The target is a pyrimidine dimer DNA glycosylase from the DPANN group, possibly a single domain of the protein.

Target sequence: MRMWMIEPELLCRQHLLGEHFEIHKAAGNLRHSGKWTKSLTRKGFLEPQNFLSRHNKLVIEMERRGFMHNSPLNVSDIDLPDGNVNTEMSVRDLRKRCGECLKR

Starting nanobody, numbered sequentially like the target: EVQLLESGGGLVQPGGSLRLSCAASGRISDYIAMAWFRQAPGKERELVSEIFRDGRINYADSVKGRFTISRDNSKNTLYLQMNSLKPEDTAVYYCNALARSGGGVSSYWGQGTLVTVSS

Here is the predicted structure of the unmutated complex.
């Protein structure tokens, strides 16, 4: 579970849709225990303070590609911890695991 | 905004050498990564080599031992030394940079320089 913080147009379909799903899942975790979302935040995988803004960027690109969705994200009732995603690690990991990302 | 300008392409015989350059408008020591890609006619663009800010380097298997990526941070220039060139290296070569921009990482491309390996 992680946010890439790569411009969404640089993500392949799998990683674009995956990050959108992971943000919803991570926000939901904060409504309950929040334990693993807070843990991943400390590891540089999540920026919970930016869940909404990142989600909306992902949705814009999903719509541009013609994907149908109606998955609003509401985080107004959640105390979002601060995080900072390691974008160098994101680039290296996407380059290693995905032949489609970062080629645009 | 990052602007990239490639140079050094041309016609070369098999077994020959060529050095590509990519001048960047920004400070390349700040970029997350820089890379060379190539696209042969009728084929998909492919990664040739990349260099990360911390100096890690990757090469495509097809060019290992023949191509060397390097950079000069003081000149804001990326290089690709191509030795033992083969006809299958014929392609338009593109410089690429990944840099933080606003809320994420953005990708920037040069216009390309043509390399033709032919007798």
């Amino acid at each position: 579970m992680r946010m890439w913080m790569i411009e969404p147009e640089l993500l392949c379909r799998q990683h674009l849709l995956g990050e959108h799903f992971e943000i919803h899942k991570a926000a939901g975790n904060l409504r309950h225990s929040g334990k693993w979302t807070k843990s991943l935040t400390r590891k540089g995988f999540l920026e919970p303070q930016n869940f909404l803004s990142r989600h909306n960027k992902l949705v814009i690109e999903m719509e541009r590609r013609g994907f149908m969705h109606n998955s609003p994200l509401n985080v107004s009732d959640i105390d979002l911890p601060d995080g900072n995603v390691n974008t160098e690690m994101s680039v290296r990991d996407l380059r290693k695991r995905c032949g489609e990302c970062l080629k645009r | 905004e990052v602007q990239l300008l490639e140079s050094g392409g041309g016609l070369v015989q098999p077994g020959g050498s060529l050095r590509l350059s990519c001048a960047a408008s920004g400070r390349i020591s700040d970029y997350i990564a820089m890379a060379w890609f190539r696209q042969a006619p009728g084929k998909e663009r492919e990664l040739v080599s990349e260099i990360f800010r911390d100096g890690r380097i990757n090469y495509a298997d097809s060019v290992k031992g023949r191509f060397t990526i390097s950079r000069d941070n003081s000149k804001n220039t990326l290089y690709l030394q191509m030795n033992s060139l083969k006809p299958e290296d014929t392609a338009v070569y593109y410089c690429n940079a990944l840099a933080r921009s606003g809320g994420g990482v953005s990708s920037y491309w040069g216009q390309g320089t043509l390399v033709t390996v032919s007798s």

All structures are computed, and whether a replacement strengthens, weakens or maintains binding is likewise predicted rather than measured.

## Mutant 1: N96E

The predicted effect of N96E on binding is strongly unfavorable. N96, in CDR3, only grazes the target's R95. A glutamate might be expected to pair with that arginine, yet the mutant has no reliable modelled pose, a result the original contact does not explain. The starting design remains the baseline.

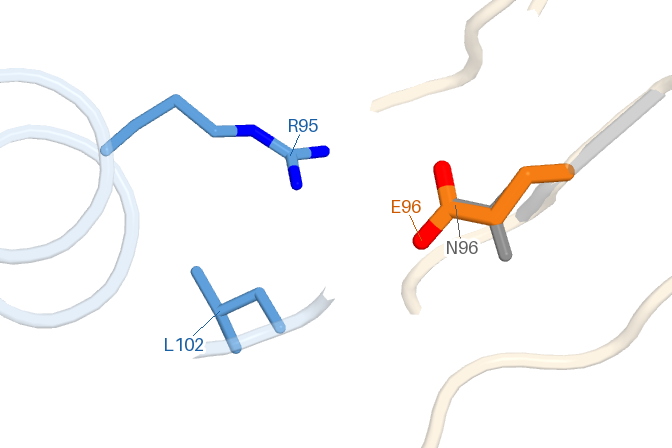
N96E overlaid on the earlier pose near target R95 and L102, with the old side chain gray, the new one orange and target residues blue. Only one of the repeated predictions is pictured each time, with dashes for its possible hydrogen bonds; the text goes by what most predictions agree on, which may be fewer bonds.

## Mutant 2: G104L

In the G104L mutant, predicted recognition of the target is far better. The CDR3 glycine scarcely reaches target M5 and E7, whereas leucine rests against both and against K57, probably filling vacant space beside their nonpolar carbons. Binder V105 also gains contact with target V91, and binder S106 forms a hydrogen bond to E7, although framework W109 leaves target K103. This mutant becomes the baseline.

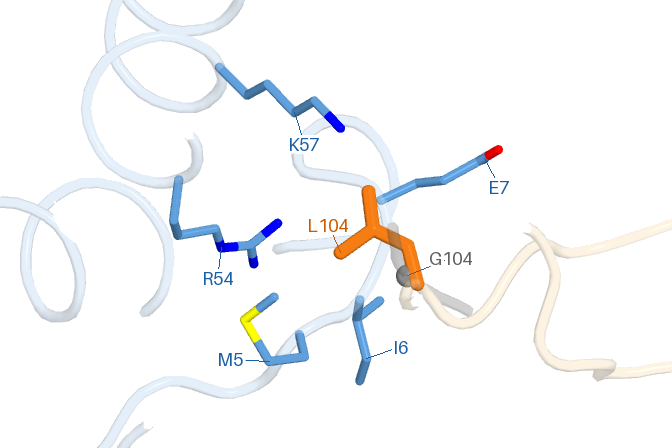
G104L beside target M5, I6, E7, R54 and K57.

## Mutant 3: F52L+R56G+L104Y

Grafting F52L+R56G+L104Y onto the baseline greatly loosens its predicted grip. Previously, F52 and R56 of CDR2 lie against target R92, and L104 against M5, E7 and K57. The nanobody now docks differently, with L52 on target L17 and F67, G56 faintly touching M68, and Y104 on R97. No single replacement can be blamed, and none is kept.

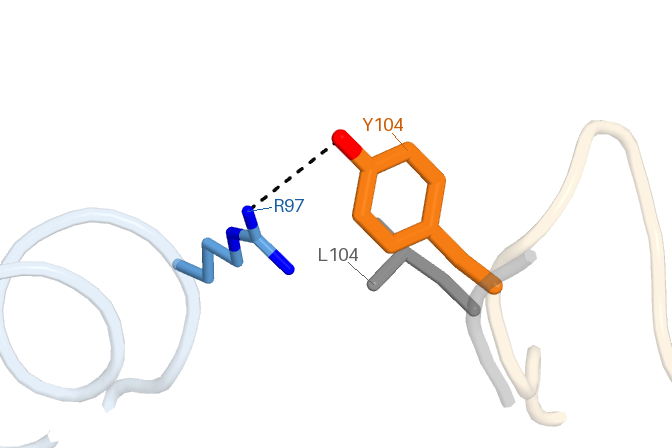
L104Y near target R97, with the old binder overlaid on the new pose.

## Mutant 4: S106A

S106A is predicted to be roughly neutral for binding. Alanine removes the CDR3 serine's hydrogen bond to target E7 and only brushes E7 and L10, while binder R100 gains a hydrogen bond to target T87. The serine's bond therefore seems dispensable or easily compensated. The baseline retains S106.

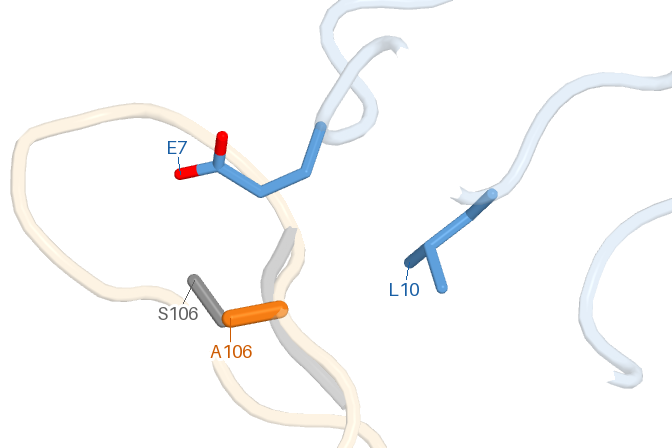
S106A beside target E7 and L10.

## Mutant 5: R100Y

With R100Y, predicted recognition is much poorer. In CDR3, R100 forms a salt bridge with target E47 and leans on T87. Tyrosine instead meets target M1, F21 and K25 in a different pose. Its rigid ring may fit the original site badly, though the move makes the cause hard to establish. The replacement is discarded.

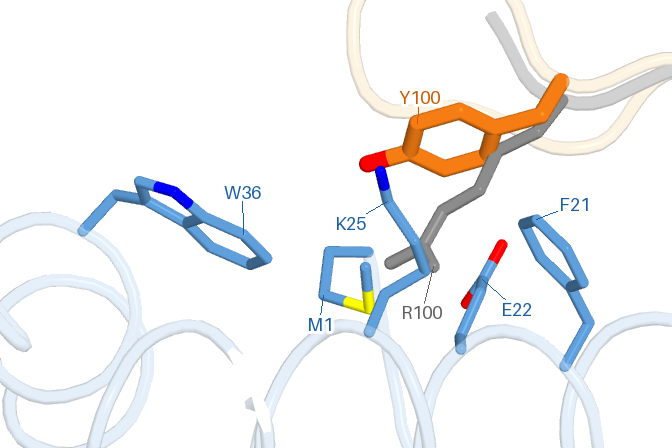
R100Y near target M1, F21 and K25, with the old binder overlaid on the new pose.

## Mutant 6: F52Y+R100P+S106A

Adding F52Y+R100P+S106A to the baseline loosens its modelled hold. Y52 lies against target R92 as phenylalanine does, and A106 contacts E7 without the hydrogen bond. P100 gives up target E47 and T87 and finds no stable partner. Since S106A alone is neutral and the ring at 52 keeps its contact, proline is the likeliest cause, although it is not tested separately. The baseline stands.

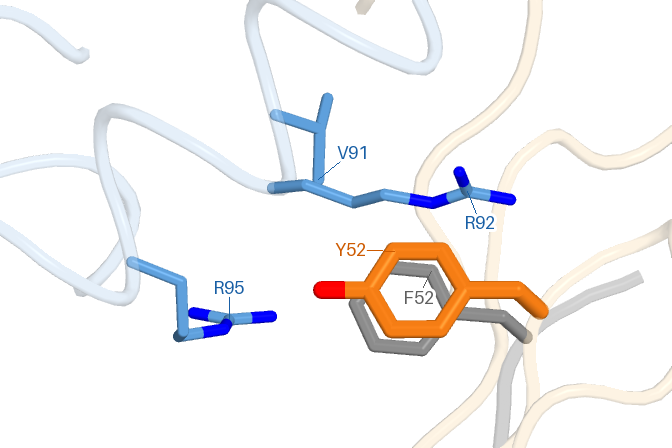
F52Y beside target V91, R92 and R95.

## Mutant 7: D54W

D54W is computed to be highly unfavorable for binding. The CDR2 aspartate makes only marginal contact with target R92, while tryptophan lies against both R92 and E88. Binder R56 is no longer close to R92, and binder W109 loses its packing and hydrogen bond with the target's R104. A bulky ring seems to disturb the wider fit, and it removes a negative charge near R92. D54 is retained.

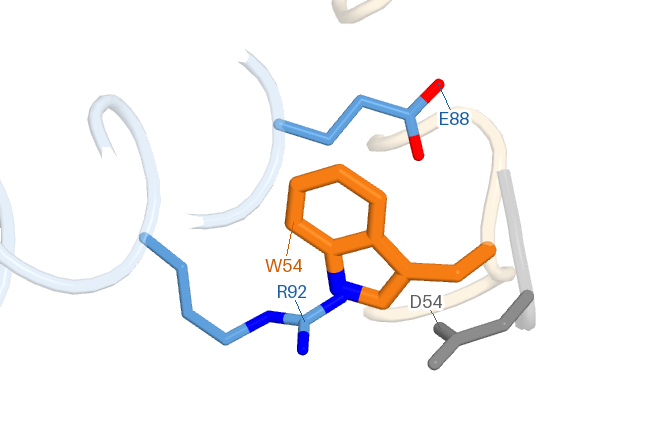
D54W beside target E88 and R92.

## Mutant 8: I32V+R56Y+V105L

The I32V+R56Y+V105L mutant is predicted to recognize the target far less well. In CDR1, I32 covers target T87, E88 and V91, but the shorter valine reaches only E88. Y56 stays on target R92. In CDR3, V105 makes backbone-to-backbone hydrogen bonds with target M5 and E7 and nestles against I6, T87 and V91; leucine preserves only the E7 bond and I6 contact.

Binder S106 also loses its bond to E7, and binder E44 approaches the similarly charged target E100. Poorer coverage of T87 and V91 plausibly contributes, but the replacements cannot be separated. None is carried forward.

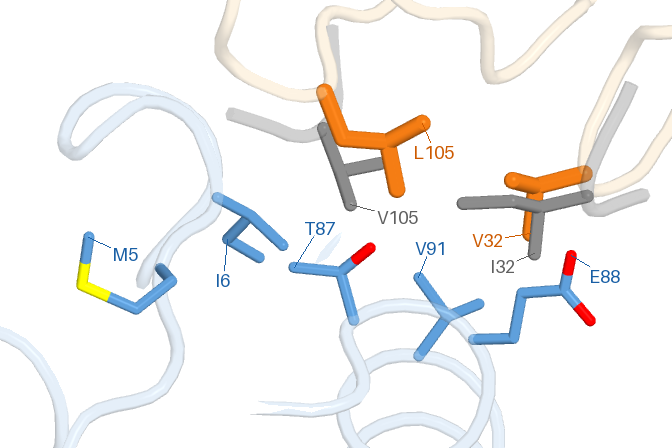
V105L and I32V beside target M5, I6, T87, E88 and V91.

## Mutant 9: R56T

Introducing R56T leaves the predicted grip essentially unchanged. The CDR2 arginine presses against target R92, placing positive charges together, whereas threonine hardly reaches it. Relief of repulsion may offset the lost packing. The baseline keeps R56.

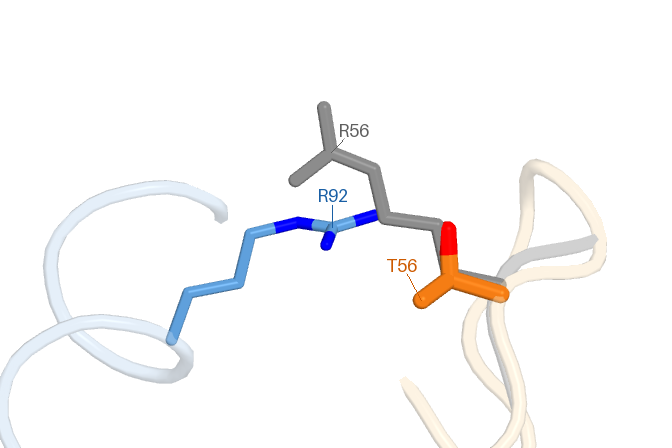
R56T beside target R92.

## Mutant 10: V105P

The expected effect of V105P on binding is severely unfavorable, and no dependable pose emerges. Proline lacks the amide hydrogen that a backbone donates to a hydrogen bond, and it restricts the loop's shape. It probably disrupts the valine's pairing with target M5 and E7, along with its fit against I6, T87 and V91. V105 stays.

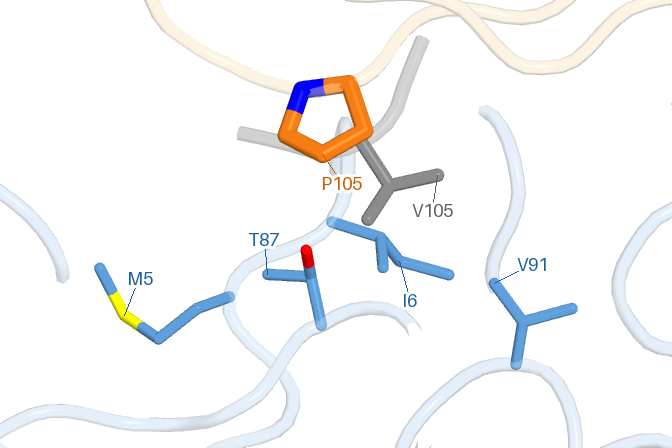
V105P with target M5, I6, T87 and V91.

## Mutant 11: R53Y

In the R53Y mutant, modelled recognition is much poorer. R53 of CDR2 forms a salt bridge with target E88, which an uncharged tyrosine cannot reproduce. The mutant yields no convincing pose, suggesting that this charge pair helps position the nanobody. The baseline is unchanged.

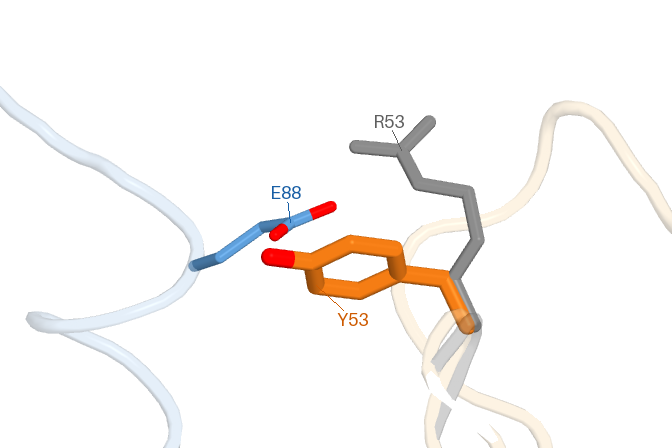
R53Y overlaid on the earlier pose near target E88.

## Mutant 12: E50K

Placing E50K on the baseline sharply weakens its predicted grip. E50, in CDR2, lies against target R95 and forms a salt bridge with it. Lysine would turn that attraction into repulsion, a likely reason why no reliable pose is found. The glutamate is kept.

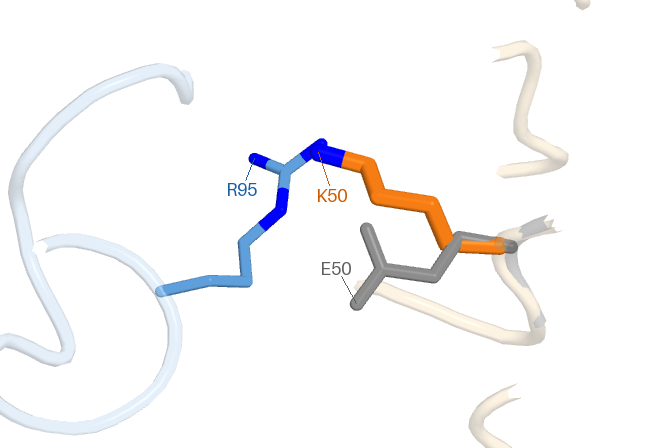
E50K overlaid on the earlier pose near target R95.

## Mutant 13: F52Y+S106A+S107A

F52Y+S106A+S107A has an approximately neutral predicted effect. Y52 maintains contact with target R92, A106 gives up the bond to E7, and A107 in CDR3 rests on target L10 just as serine does. Binder R100 gains a hydrogen bond to T87, and binder W109 moves from target R104 to K103. The tolerance of F52Y+S106A here adds to the suspicion that proline accounts for the decline in mutant 6. These replacements are not adopted.

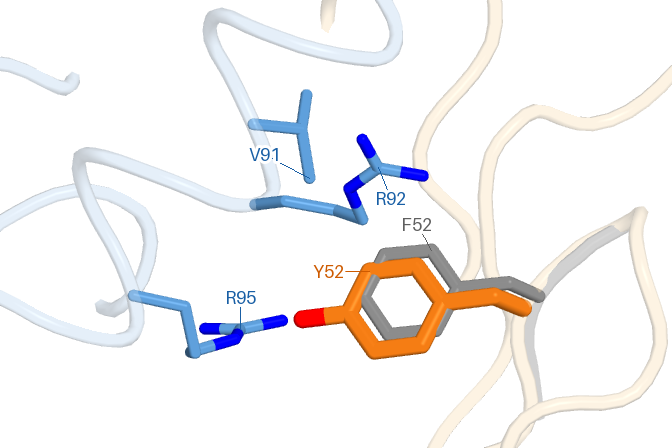
F52Y with target V91, R92 and R95.

## Mutant 14: R56T+R100L+S107A

With R56T+R100L+S107A, predicted recognition is better. T56 largely withdraws from target R92, removing the like-charge encounter. L100 keeps the contact with target T87 but gives up the E47 salt bridge, which is evidently not essential. A107 remains on target L10, and binder W109 gains contact with K103.

R56T is neutral alone and S107A belongs to a neutral combination, so leucine may suit the T87 surface better than arginine, tyrosine or proline. The gain, however, can be assigned only to the combination, which becomes the baseline.

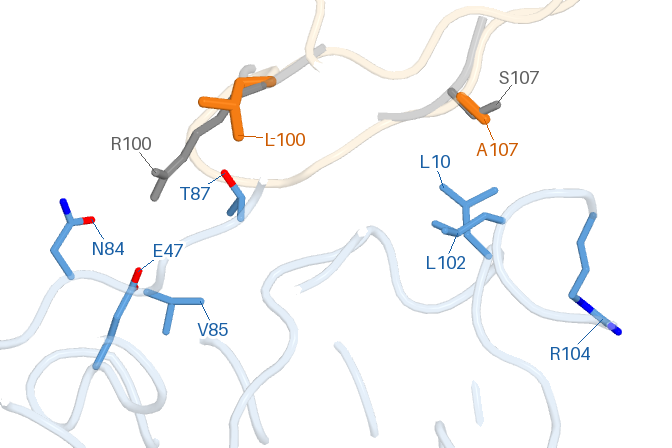
R100L and S107A with target L10, E47 and T87.

## Mutant 15: F52E+R53Y+T56W

Grafting F52E+R53Y+T56W onto this baseline greatly reduces its computed hold. CDR2 leaves target E88 and R92 for another surface: E52 meets target L17 and hydrogen-bonds to H20, Y53 lies on F21 and H24, and W56 spreads over a patch including M62, F67 and H69. These new contacts apparently fail to replace the old ones. R53Y, already damaging alone, may be sufficient explanation. The mutant is set aside.

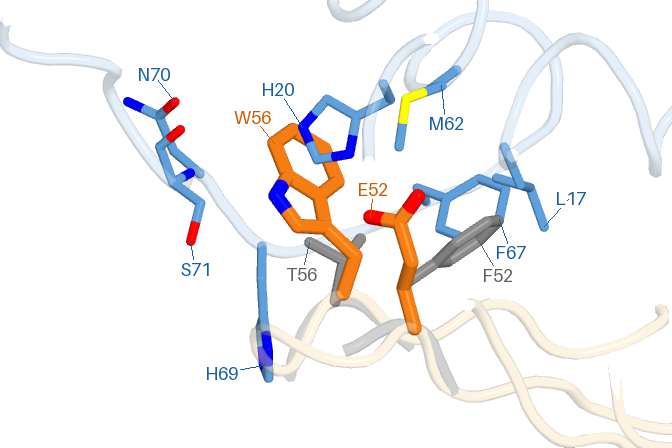
T56W and F52E near target L17, H20, M62, F67 and H69, with the old binder overlaid on the new pose.

## Mutant 16: T56Y+L104M+V105T

T56Y+L104M+V105T is predicted to be very unfavorable for binding. Y56 makes fuller contact with target R92, and M104 retains leucine's partners while adding target I6. T105 preserves the backbone bonds and I6 contact but loses target T87 and V91, and binder L100 also leaves T87. Threonine resembles valine in shape, so its polar hydroxyl may be what suits this patch poorly, though its effect is not isolated. The baseline remains.

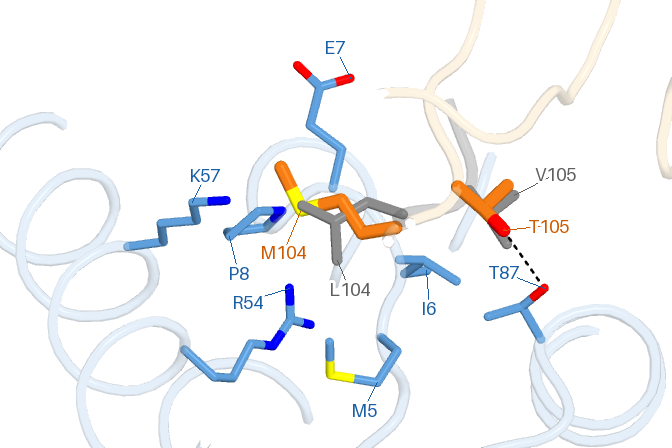
V105T and L104M beside target M5, I6, E7, K57 and T87.

## Mutant 17: F52L+D54S+V105T

In the F52L+D54S+V105T mutant, predicted recognition falls steeply and no credible pose is obtained. In the current baseline, F52 lies on target R92 and D54 forms a salt bridge with it. The replacements remove both the ring and the charge, while making position 105 more polar beside target I6, T87 and V91. Any of these could contribute, and none is retained.

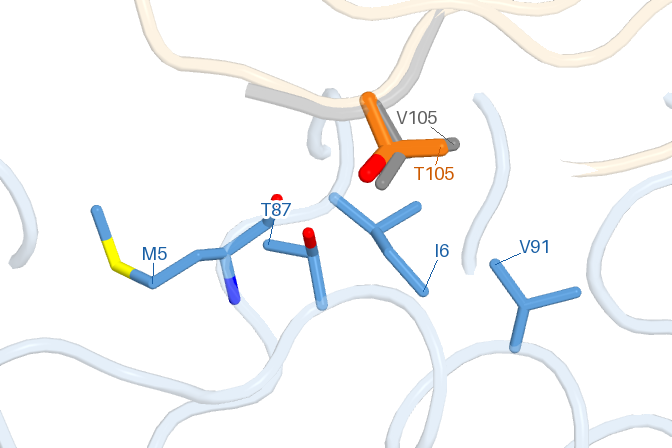
V105T overlaid on the earlier pose near target M5, I6, T87 and V91.

## Mutant 18: I32K

Introducing I32K loosens the predicted grip. Lysine hydrogen-bonds to target T87 and still touches E88, but makes no salt bridge and loses isoleucine's contact with V91. Binder F52 picks up V91 and binder T56 bonds to R92, without making up the difference. Nonpolar coverage seems more valuable here than added polar contacts, so I32 stays.

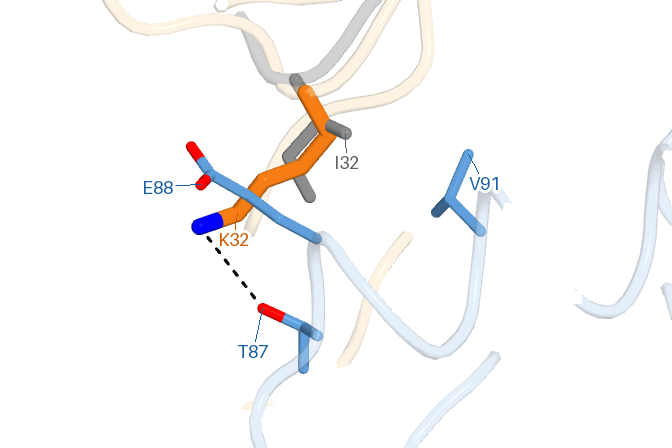
I32K beside target T87, E88 and V91.

## Mutant 19: D54S+G103Y+L104D

The modelled effect of D54S+G103Y+L104D is strongly unfavorable. S54 exchanges the salt bridge with target R92 for a hydrogen bond to E88. In CDR3, G103 skims target M5 and T87, and tyrosine merely skims M5. D104 forms salt bridges with target R54 and K57 but abandons M5 and E7.

The pose shifts, separating binder R53 from E88, I32 from V91 and framework F37 from target K103. The new charge pairs appear insufficient to offset these losses, and the baseline is kept.

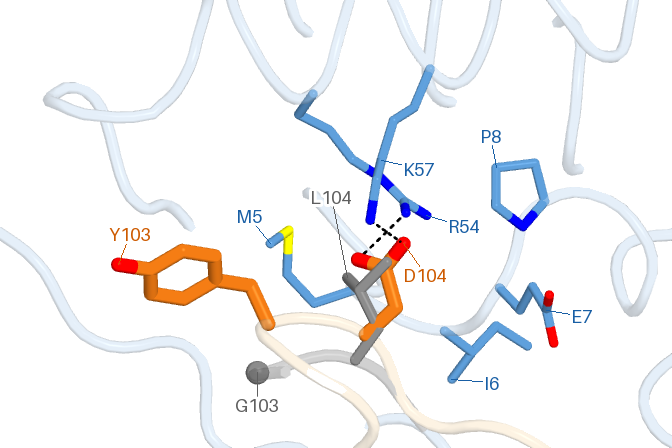
L104D and G103Y beside target M5, E7, R54 and K57.

## The resulting design and the target's preferences

The best design is mutant 14, which carries R56T+R100L+G104L+S107A. It has a confidently modelled interface and far better predicted binding than the starting nanobody.

Final sequence: EVQLLESGGGLVQPGGSLRLSCAASGRISDYIAMAWFRQAPGKERELVSEIFRDGTINYADSVKGRFTISRDNSKNTLYLQMNSLKPEDTAVYYCNALALSGGLVSAYWGQGTLVTVSS

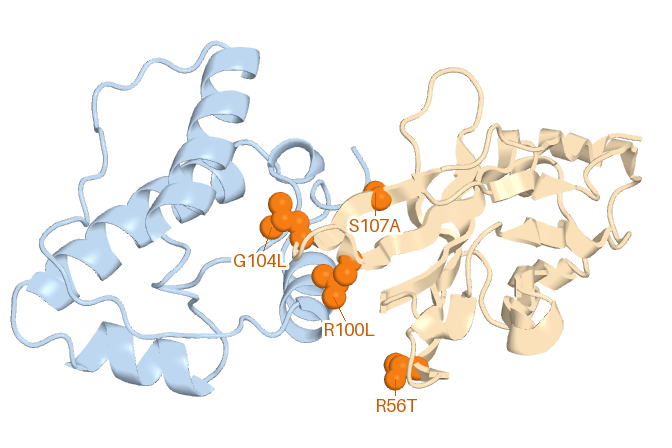
The final complex, with the target pale blue, the binder pale orange and side chains that differ from the start shown as orange spheres.

The predictions favor nonpolar side chains against the target's M5–E7 loop and the neighboring helical residues T87 and V91. Leucine at binder position 104 gives the only gain traced to a single replacement. Valine at 105 combines backbone pairing with side-chain packing, while isoleucine at 32 and leucines at 98 and 100 complete the coverage of T87 and V91.

Along the target's charged helix, they favor complementary partners in CDR2: E50 for R95, R53 for E88 and D54 for R92, with phenylalanine or tyrosine at 52 lying against R92. Binder positions 56, 106 and 107 are more permissive and accept small side chains.

The predictions argue against glutamate at binder position 96, lysine at 32 or 50, aromatic rings at 53, 54 or 100, and proline at 105 and probably 100. Every mutant that replaces V105 fares much worse, as do those that move the binder to another surface. Extra contacts appear to help only when the existing packing and the charge pairing along that helix are preserved.